# Designing a minibinder for Mu-like prophage protein gp16

The target was Mu-like prophage protein gp16 from Rhodobacterales.

Target sequence: MTISTNQLKLLWTAKTKVRLKDDDFRVALIHLTGCTSTKELDTDGFDVMMGLMEWMGFNPVSAHGPNYGDRPGMASFRQIEFIRTLWHEYTGGKAGEDELNKWLLSKWKLSSLRFLRADKAGKVITALKVMKSRAA

Starting binder sequence: SLYERLARASEKGKRRFIERYARATGVDEELLLEAAKRFDGSPEKARQFMEHLLELKRRKKEENQ

A model of the two together, with the target as the first chain:
């Protein structure tokens, strides 16, 4: 499963903030993930590359994996992970983060789970539970 | 360079990176910590660390196939 456009944007932002040159970034990408392009990254490779960015000085607020950490007023890490679990169960593991982001944009006007507000998180969870229940 | 940056990066950041790498790849964290001790202190050692990580990841991927 390749990573989402929003995950790519975050990785690029982190690279820019730590002022890592393109050649150095490519060396790190190949050595840490075996990928020659960020378009090849899966979620595991993305997490490793974000870990490298943090090691080099990128300091995202309360970051956890692809959810980008907790922000005031936003869905908690636990809520975000539960949404990903429900999505996985609903799709039978056949749809990844790109498909989730498309669904979020279409139904909730959100480009990714990072922008999900706390007051909407319960509604998204309920919607996925209903969708999963009907697909069973 | 990349390796000069890594040789100077904080030990706290390095430890967190190792934890992420272990979770993401399934490589045993103790193997990663030993590699970090073995390949520490200079840009050349940072390069050797990176090469060693790639090898450990390749081995783990093959074990899971």
């Amino acid at each position: 499963m390749t990573i989402s456009t929003n995950q790519l944007k975050l990785l690029w932002t982190a690279k820019t903030k730590v002022r890592l040159k393109d050649d150095d970034f490519r060396v790190a990408l190949i050595h840490l993930t075996g990928c020659t392009s960020t378009k090849e990254l899966d979620t595991d490779g993305f997490d490793v590359m974000m870990g490298l960015m943090e090691w080099m000085g990128f300091n995202p607020v309360s970051a956890h994996g692809p959810n980008y950490g907790d922000r005031p007023g936003m869905a908690s890490f636990r809520q975000i992970e539960f949404i990903r679990t429900l999505w996985h169960e609903y799709t039978g593991g056949k749809a990844g983060e790109d498909e989730l982001n498309k669904w979020l944009l279409s139904k909730w006007k959100l480009s990714s789970l990072r922008f999900l507000r706390a007051d909407k998180a319960g509604k998204v969870i309920t919607a996925l539970k209903v969708m999963k229940s009907r697909a069973a | 360079s990349l390796y000069e940056r890594l040789a100077r990066a904080s030990e706290k950041g390095k430890r967190r990176f190792i934890e992420r790498y272990a979770r993401a790849t399934g490589v045993d964290e103790e193997l990663l910590l030993e590699a970090a001790k073995r390949f520490d202190g200079s840009p050349e050692k940072a390069r050797q660390f990176m090469e060693h990580l790639l090898e450990l990841k390749r081995r783990k991927k093959e074990e899971n196939q």

Every structure and every shift in binding described here was predicted by computation, and none was confirmed by measurement.

## Round 1: G13V and E51I

With G13V and E51I, the target was predicted to be held more weakly, so the starting design remained the template, the best design so far. V13 packed against target W55, which glycine had only grazed, but I51 gave up the glutamate's hydrogen bond to target H31. Binder L2 also lost its backbone hydrogen bond to target D24, suggesting a wider disturbance.

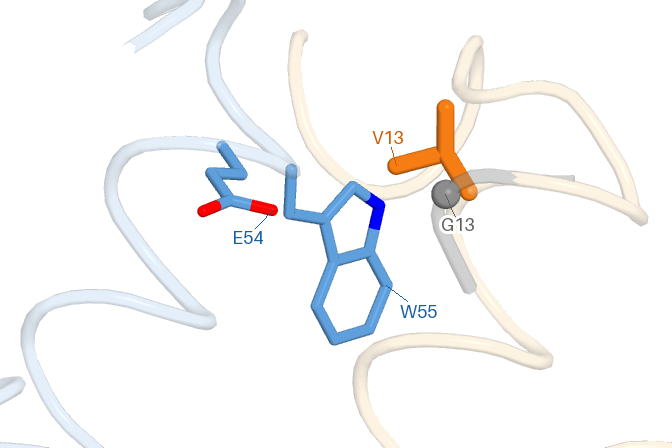
G13V near target E54 and W55, with the old binder overlaid on the new pose (old side chain gray, new one orange, target residues blue). In every panel, a dashed line is a polar contact in that particular model; the text goes by what most predictions agree on, which may be fewer bonds.

## Round 2: L2I, A9V and K14Y

Under L2I, A9V and K14Y, the modelled interaction was disfavored, and the template stood. In helix 1, I2 reached target L20 but lost target V27, A28 and the hydrogen bond to D24. V9 and Y14 still lay against target W55. Isoleucine branches closer to the backbone than leucine and may have fitted less well.

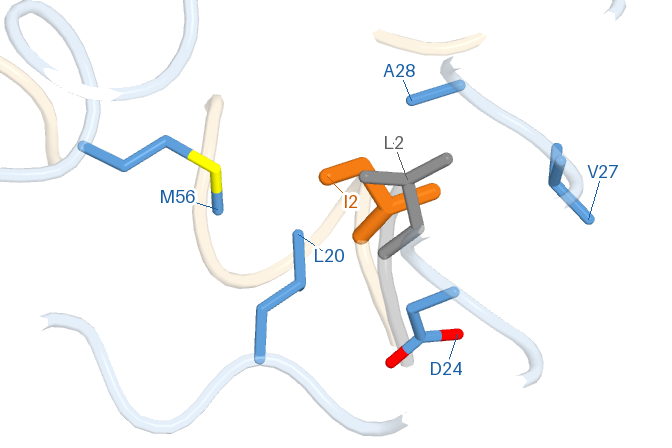
L2I among target L20, D24, V27, A28 and M56.

## Round 3: L2I and K14A

Taken together, L2I and K14A appeared to disfavor binding in the prediction, and neither was kept. I2 retained the hydrogen bond to target D24 this time, yet again traded target V27 and A28 for L20. A14 still touched target W55. The repetition cast suspicion on isoleucine without isolating it.

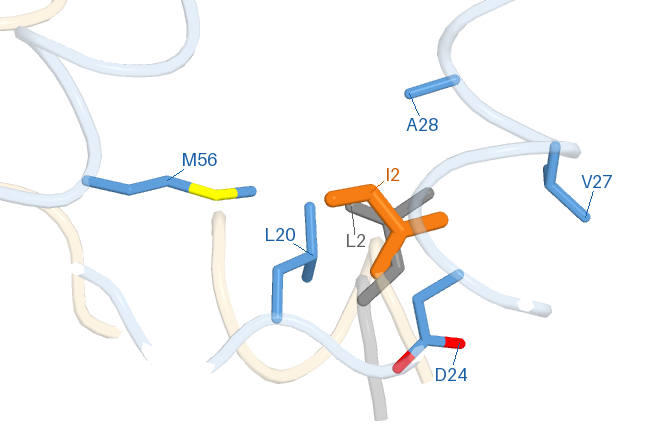
L2I beside target L20, D24, V27, A28 and M56.

## Round 4: L2F and K57R

The L2F and K57R variant, set against the template, was a stronger predicted binder. F2 kept target D24, A28 and M56 and exchanged V27 for L20 and L52, its ring plausibly filling this largely hydrophobic patch better. In helix 4, where lysine had hardly reached the target, R57 hydrogen-bonded to the backbone of target L32 and rested on T33. Either change could have helped, and both entered the template.

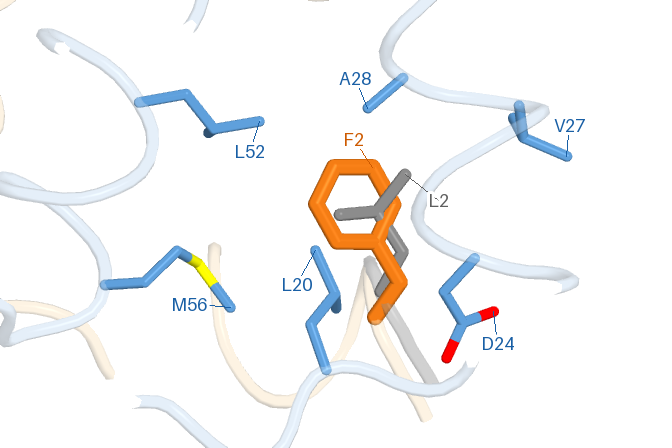
L2F among target L20, D24, V27, A28, L52 and M56.

## Round 5: F17Y and R57D

With F17Y and R57D, the computed interaction suffered greatly, and the template was retained. No reliable bound arrangement emerged. F17, in helix 2, had nestled among target L32, V48, G51, L52 and W55, nonpolar surroundings where a hydroxyl could be costly to bury. An aspartate side chain also could not donate arginine's hydrogen bond to the target backbone.

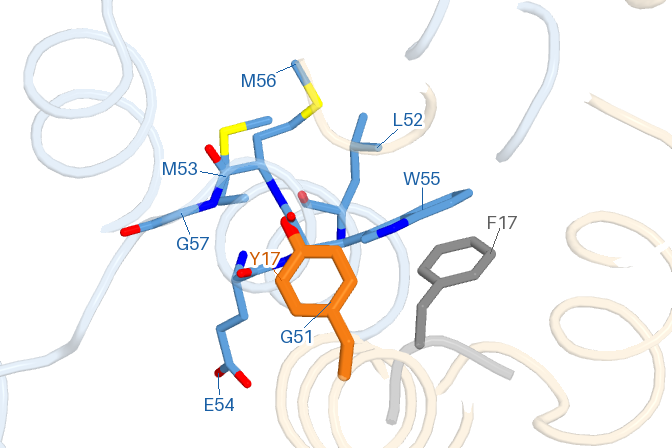
F17Y overlaid on the earlier pose, near target G51, L52, W55 and M56.

## Round 6: R5F and K14E

R5F with K14E brought a large loss in predicted affinity and was set aside. Binder R5 had hydrogen-bonded to the backbone of target V18 and R19, whereas F5, lacking a side-chain donor, kept only the packing on target M56. E14 stayed against target W55, though its reversed charge may have been unwelcome near target E54. A new salt bridge from binder R20 to target D47 evidently did not compensate.

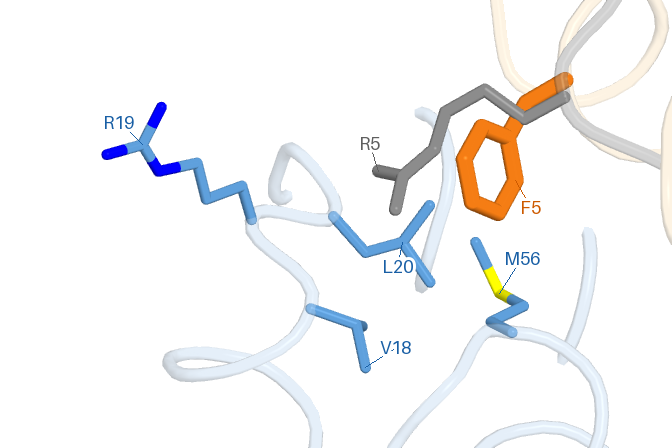
R5F beside target V18, R19, L20 and M56.

## Round 7: F2L and A9V

Had F2L and A9V been adopted, the expected hold on the target would have been far weaker. Restoring leucine removed the contact with target L52, while V9 touched target W55 as alanine had. This fitted a preference for phenylalanine at position 2, although a branched valine in the binder's loop may also have cost something.

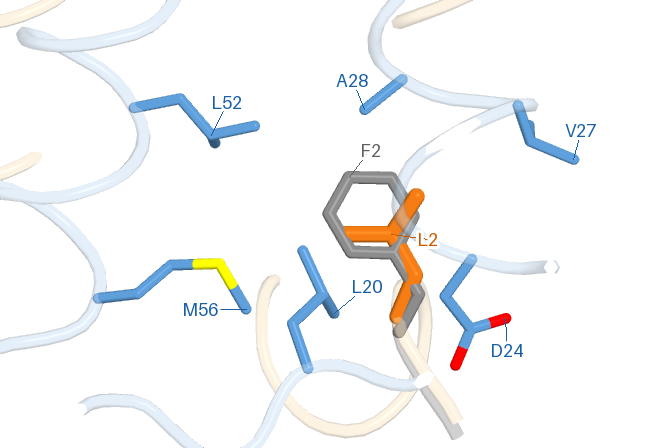
F2L among target L20, D24, A28, L52 and M56.

## Round 8: K14Q and F17L

Under K14Q and F17L, predicted binding was strongly disfavored, leaving the template unchanged. The variant could not be placed with confidence, so its contacts were unknown. Both original residues had leaned on target W55, and leucine may have been too small to replace the broad ring of F17.

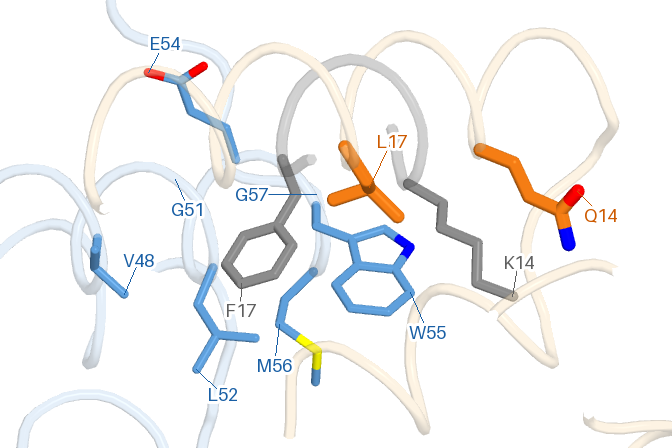
F17L and K14Q overlaid on the earlier pose, near target V48, G51, L52 and W55.

## Round 9: R5Q, K14Q and L54A

As a group, R5Q, K14Q and L54A appeared to disfavor modelled binding heavily and were not kept. Q5 held the hydrogen bond to the backbone of target V18 but lost that to R19. Q14 still met target W55, and A54 still met target H31. These modest differences did not explain so large a loss.

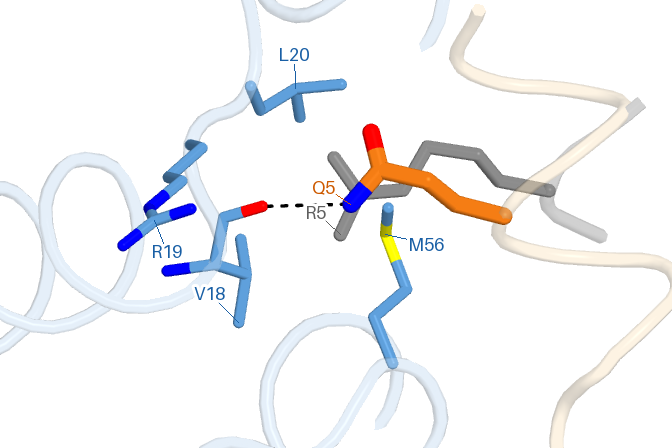
R5Q beside target V18, R19, L20 and M56.

## Round 10: F17D and R20F

The F17D and R20F variant was a far weaker predicted binder than the template and was discarded. It had no dependable docked position. Aspartate at 17 would have put a charge against the hydrophobic surface around target L52 and W55, while phenylalanine at 20 could not maintain arginine's salt bridge to target E54.

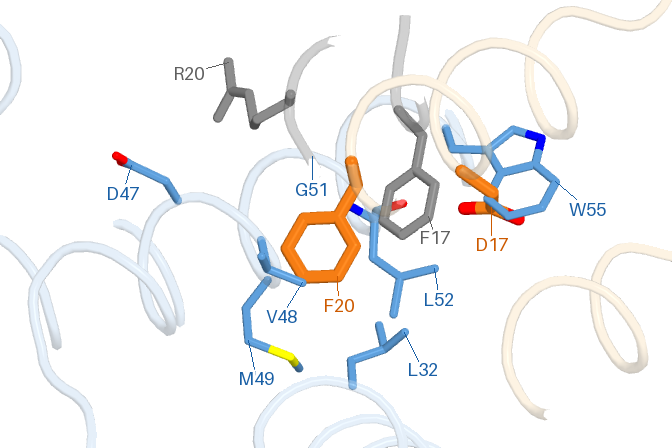
F17D and R20F overlaid on the earlier pose, near target L32, D47, G51, L52 and W55.

## Round 11: R5V, R20Q and E51S

With R5V, R20Q and E51S, the modelled interaction suffered badly, and the template stayed. V5 lost the hydrogen bonds to target V18 and R19 and scarcely reached M56. Neutral Q20 touched target D47 and F115 but lacked the salt bridge to E54. S51 gained a hydrogen bond to target H31, apparently too little to offset the missing arginines.

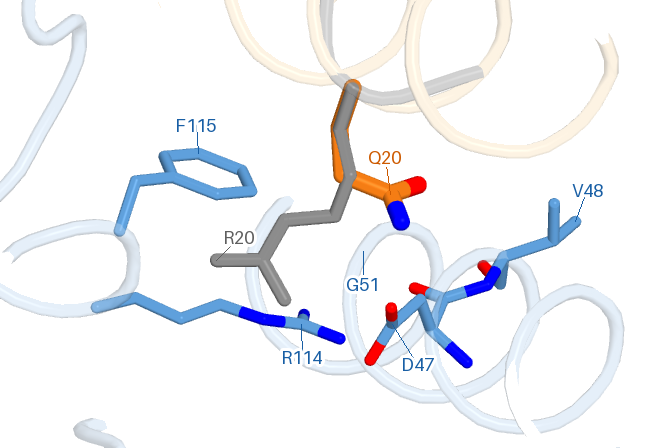
R20Q near target D47, G51 and F115, with the old binder overlaid on the new pose.

## Round 12: R5F, S10L and R57L

R5F, S10L and R57L gave a steep drop in computed affinity and were rejected. No trustworthy complex was obtained. Binder R5 and R57 had both hydrogen-bonded to the target backbone, which their nonpolar replacements' side chains could not do. Leucine may also have disturbed the loop where S10 had made a backbone hydrogen bond to target W55.

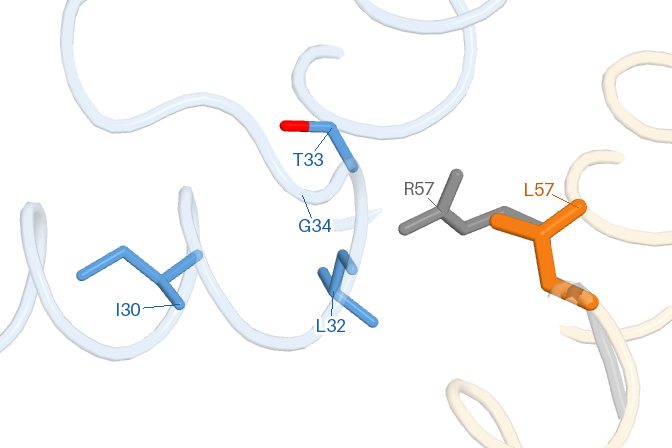
R57L overlaid on the earlier pose, near target I30, L32, T33 and G34.

## Round 13: R5Q, A9G and Y21F

With R5Q, A9G and Y21F, the target was predicted to be held more tightly, and all three joined the template. Q5 kept the hydrogen bond to target V18. G9 nearly lost touch with target W55, but the backbones of binder L6 and S10 formed new hydrogen bonds with that residue, perhaps because glycine let the loop adjust.

Without its hydroxyl, the ring at 21 moved from target V48 to L32, and binder R23 gained a salt bridge to target D44. No single change could be credited, but glutamine at 5 was evidently tolerable despite round 9.

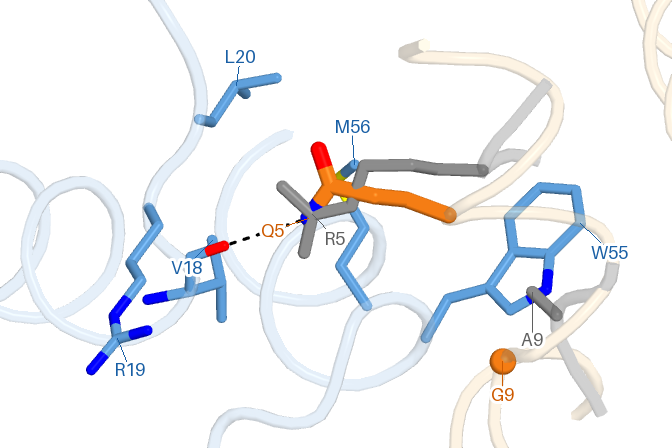
R5Q and A9G near target V18, R19, W55 and M56.

## Round 14: L6G, F21M and R57D

Under L6G, F21M and R57D, the computed interaction was sharply disfavored, and the template stood. The binding geometry was uncertain. Glycine removed a side chain that had covered target W55 and M56, and it may have loosened helix 1. Methionine replaced the ring on target L32, and aspartate was ill suited to inherit arginine's hydrogen bonds to the backbone of target H31 and L32.

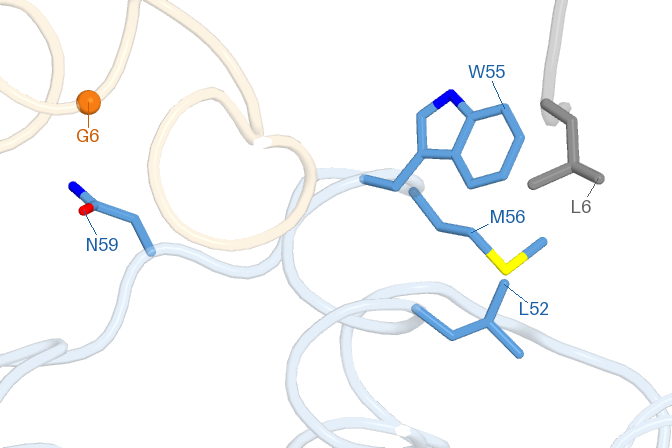
L6G overlaid on the earlier pose, near target L52, W55, M56 and N59.

## Round 15: F2Y and M50A

Taken as a pair, F2Y and M50A appeared to disfavor predicted binding severely and were dropped. Y2 shifted from target L20 and D24 to V27 and A28, possibly to accommodate its hydroxyl. A50 made no lasting contact where methionine had spanned target L32 and W55. The hydrogen bonds from binder L6 and S10 to target W55 also disappeared.

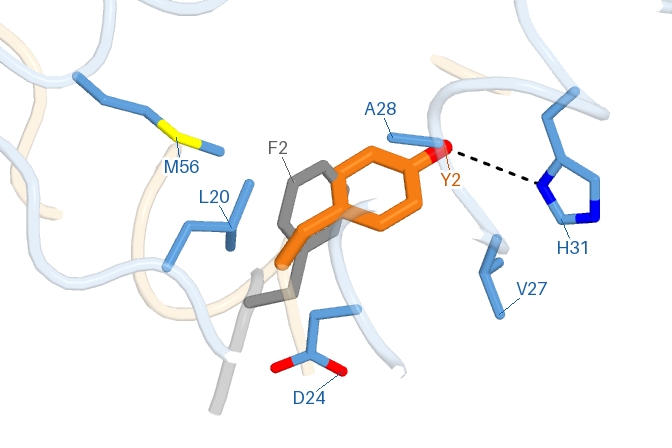
F2Y near target L20, D24, V27, A28 and M56, with the old binder overlaid on the new pose.

## Round 16: G13A and L54A

The G13A and L54A variant, compared with the template, was a stronger predicted binder and replaced it. A13 set a methyl group against target W55 and may have steadied helix 2, since alanine favors helices more than glycine does. A54 kept contact with target H31, while binder L53 reached target L32 and binder R57 hydrogen-bonded to the backbone of target I30. The smaller residue perhaps let helix 4 settle closer, though the two changes were not separated.

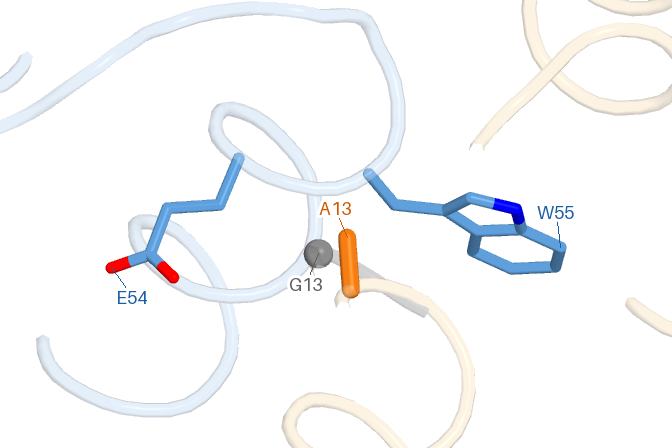
G13A beside target E54 and W55.

## Round 17: L6I, K14M and F21K

With L6I, K14M and F21K, the predicted interaction suffered greatly, and none was kept. There was no convincing pose to inspect. Lysine would have brought a charge to where F21 had met target L32. Isoleucine may have altered the fit against target L52 and W55, and methionine removed a positive charge beside that tryptophan.

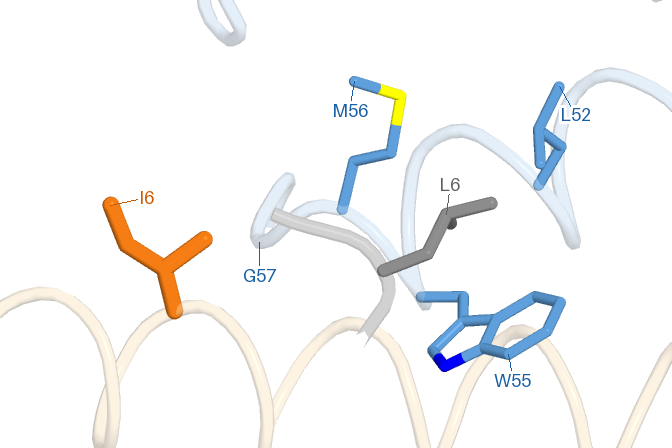
L6I overlaid on the earlier pose, near target L52, W55, M56 and G57.

## The resulting design

The best design came from round 16. It carried L2F, R5Q, A9G, G13A, Y21F, L54A and K57R, had a confidently modelled interface, and was predicted to bind far better than the start.

Final binder sequence: SFYEQLARGSEKAKRRFIERFARATGVDEELLLEAAKRFDGSPEKARQFMEHLAELRRRKKEENQ

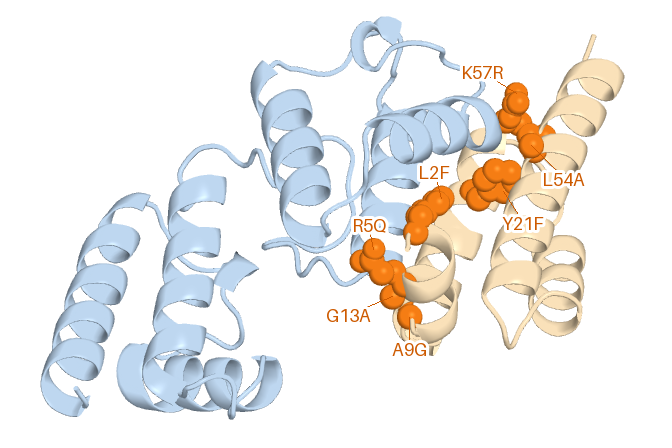
The whole final complex, with the target pale blue, the binder pale orange and the side chains that differ from the start as orange spheres.

## What the predictions favored

Because changes always came in groups, the preferences at single positions remained inferences. The predictions favored hydrophobic cover over target L32, L52, W55 and M56, supplied by phenylalanines at binder positions 2, 17 and 21 together with L6, F49, M50 and L53. Small residues suited the binder positions nearby: glycine at 9 and alanine at 13 beside target W55, and alanine at 54 against target H31. Binder K14 also lay on target W55, and every variant replacing it fared worse.

Around this core, the favored design offered hydrogen-bond donors to the target backbone, with glutamine or arginine serving at binder position 5 and arginine at 57. Binder R16, R20 and R23 supplied positive charge to the target's acidic D44, D47 and E54.

The predictions argued against variants that put a hydroxyl, a charge or a smaller side chain in place of the core phenylalanines, or that trimmed binder L6 or M50. They likewise favored avoiding valine or isoleucine at binder positions 2, 6, 9 and 13, in the forms tried, and keeping both the positive charge at 20 and the hydrogen-bond donors at 5 and 57.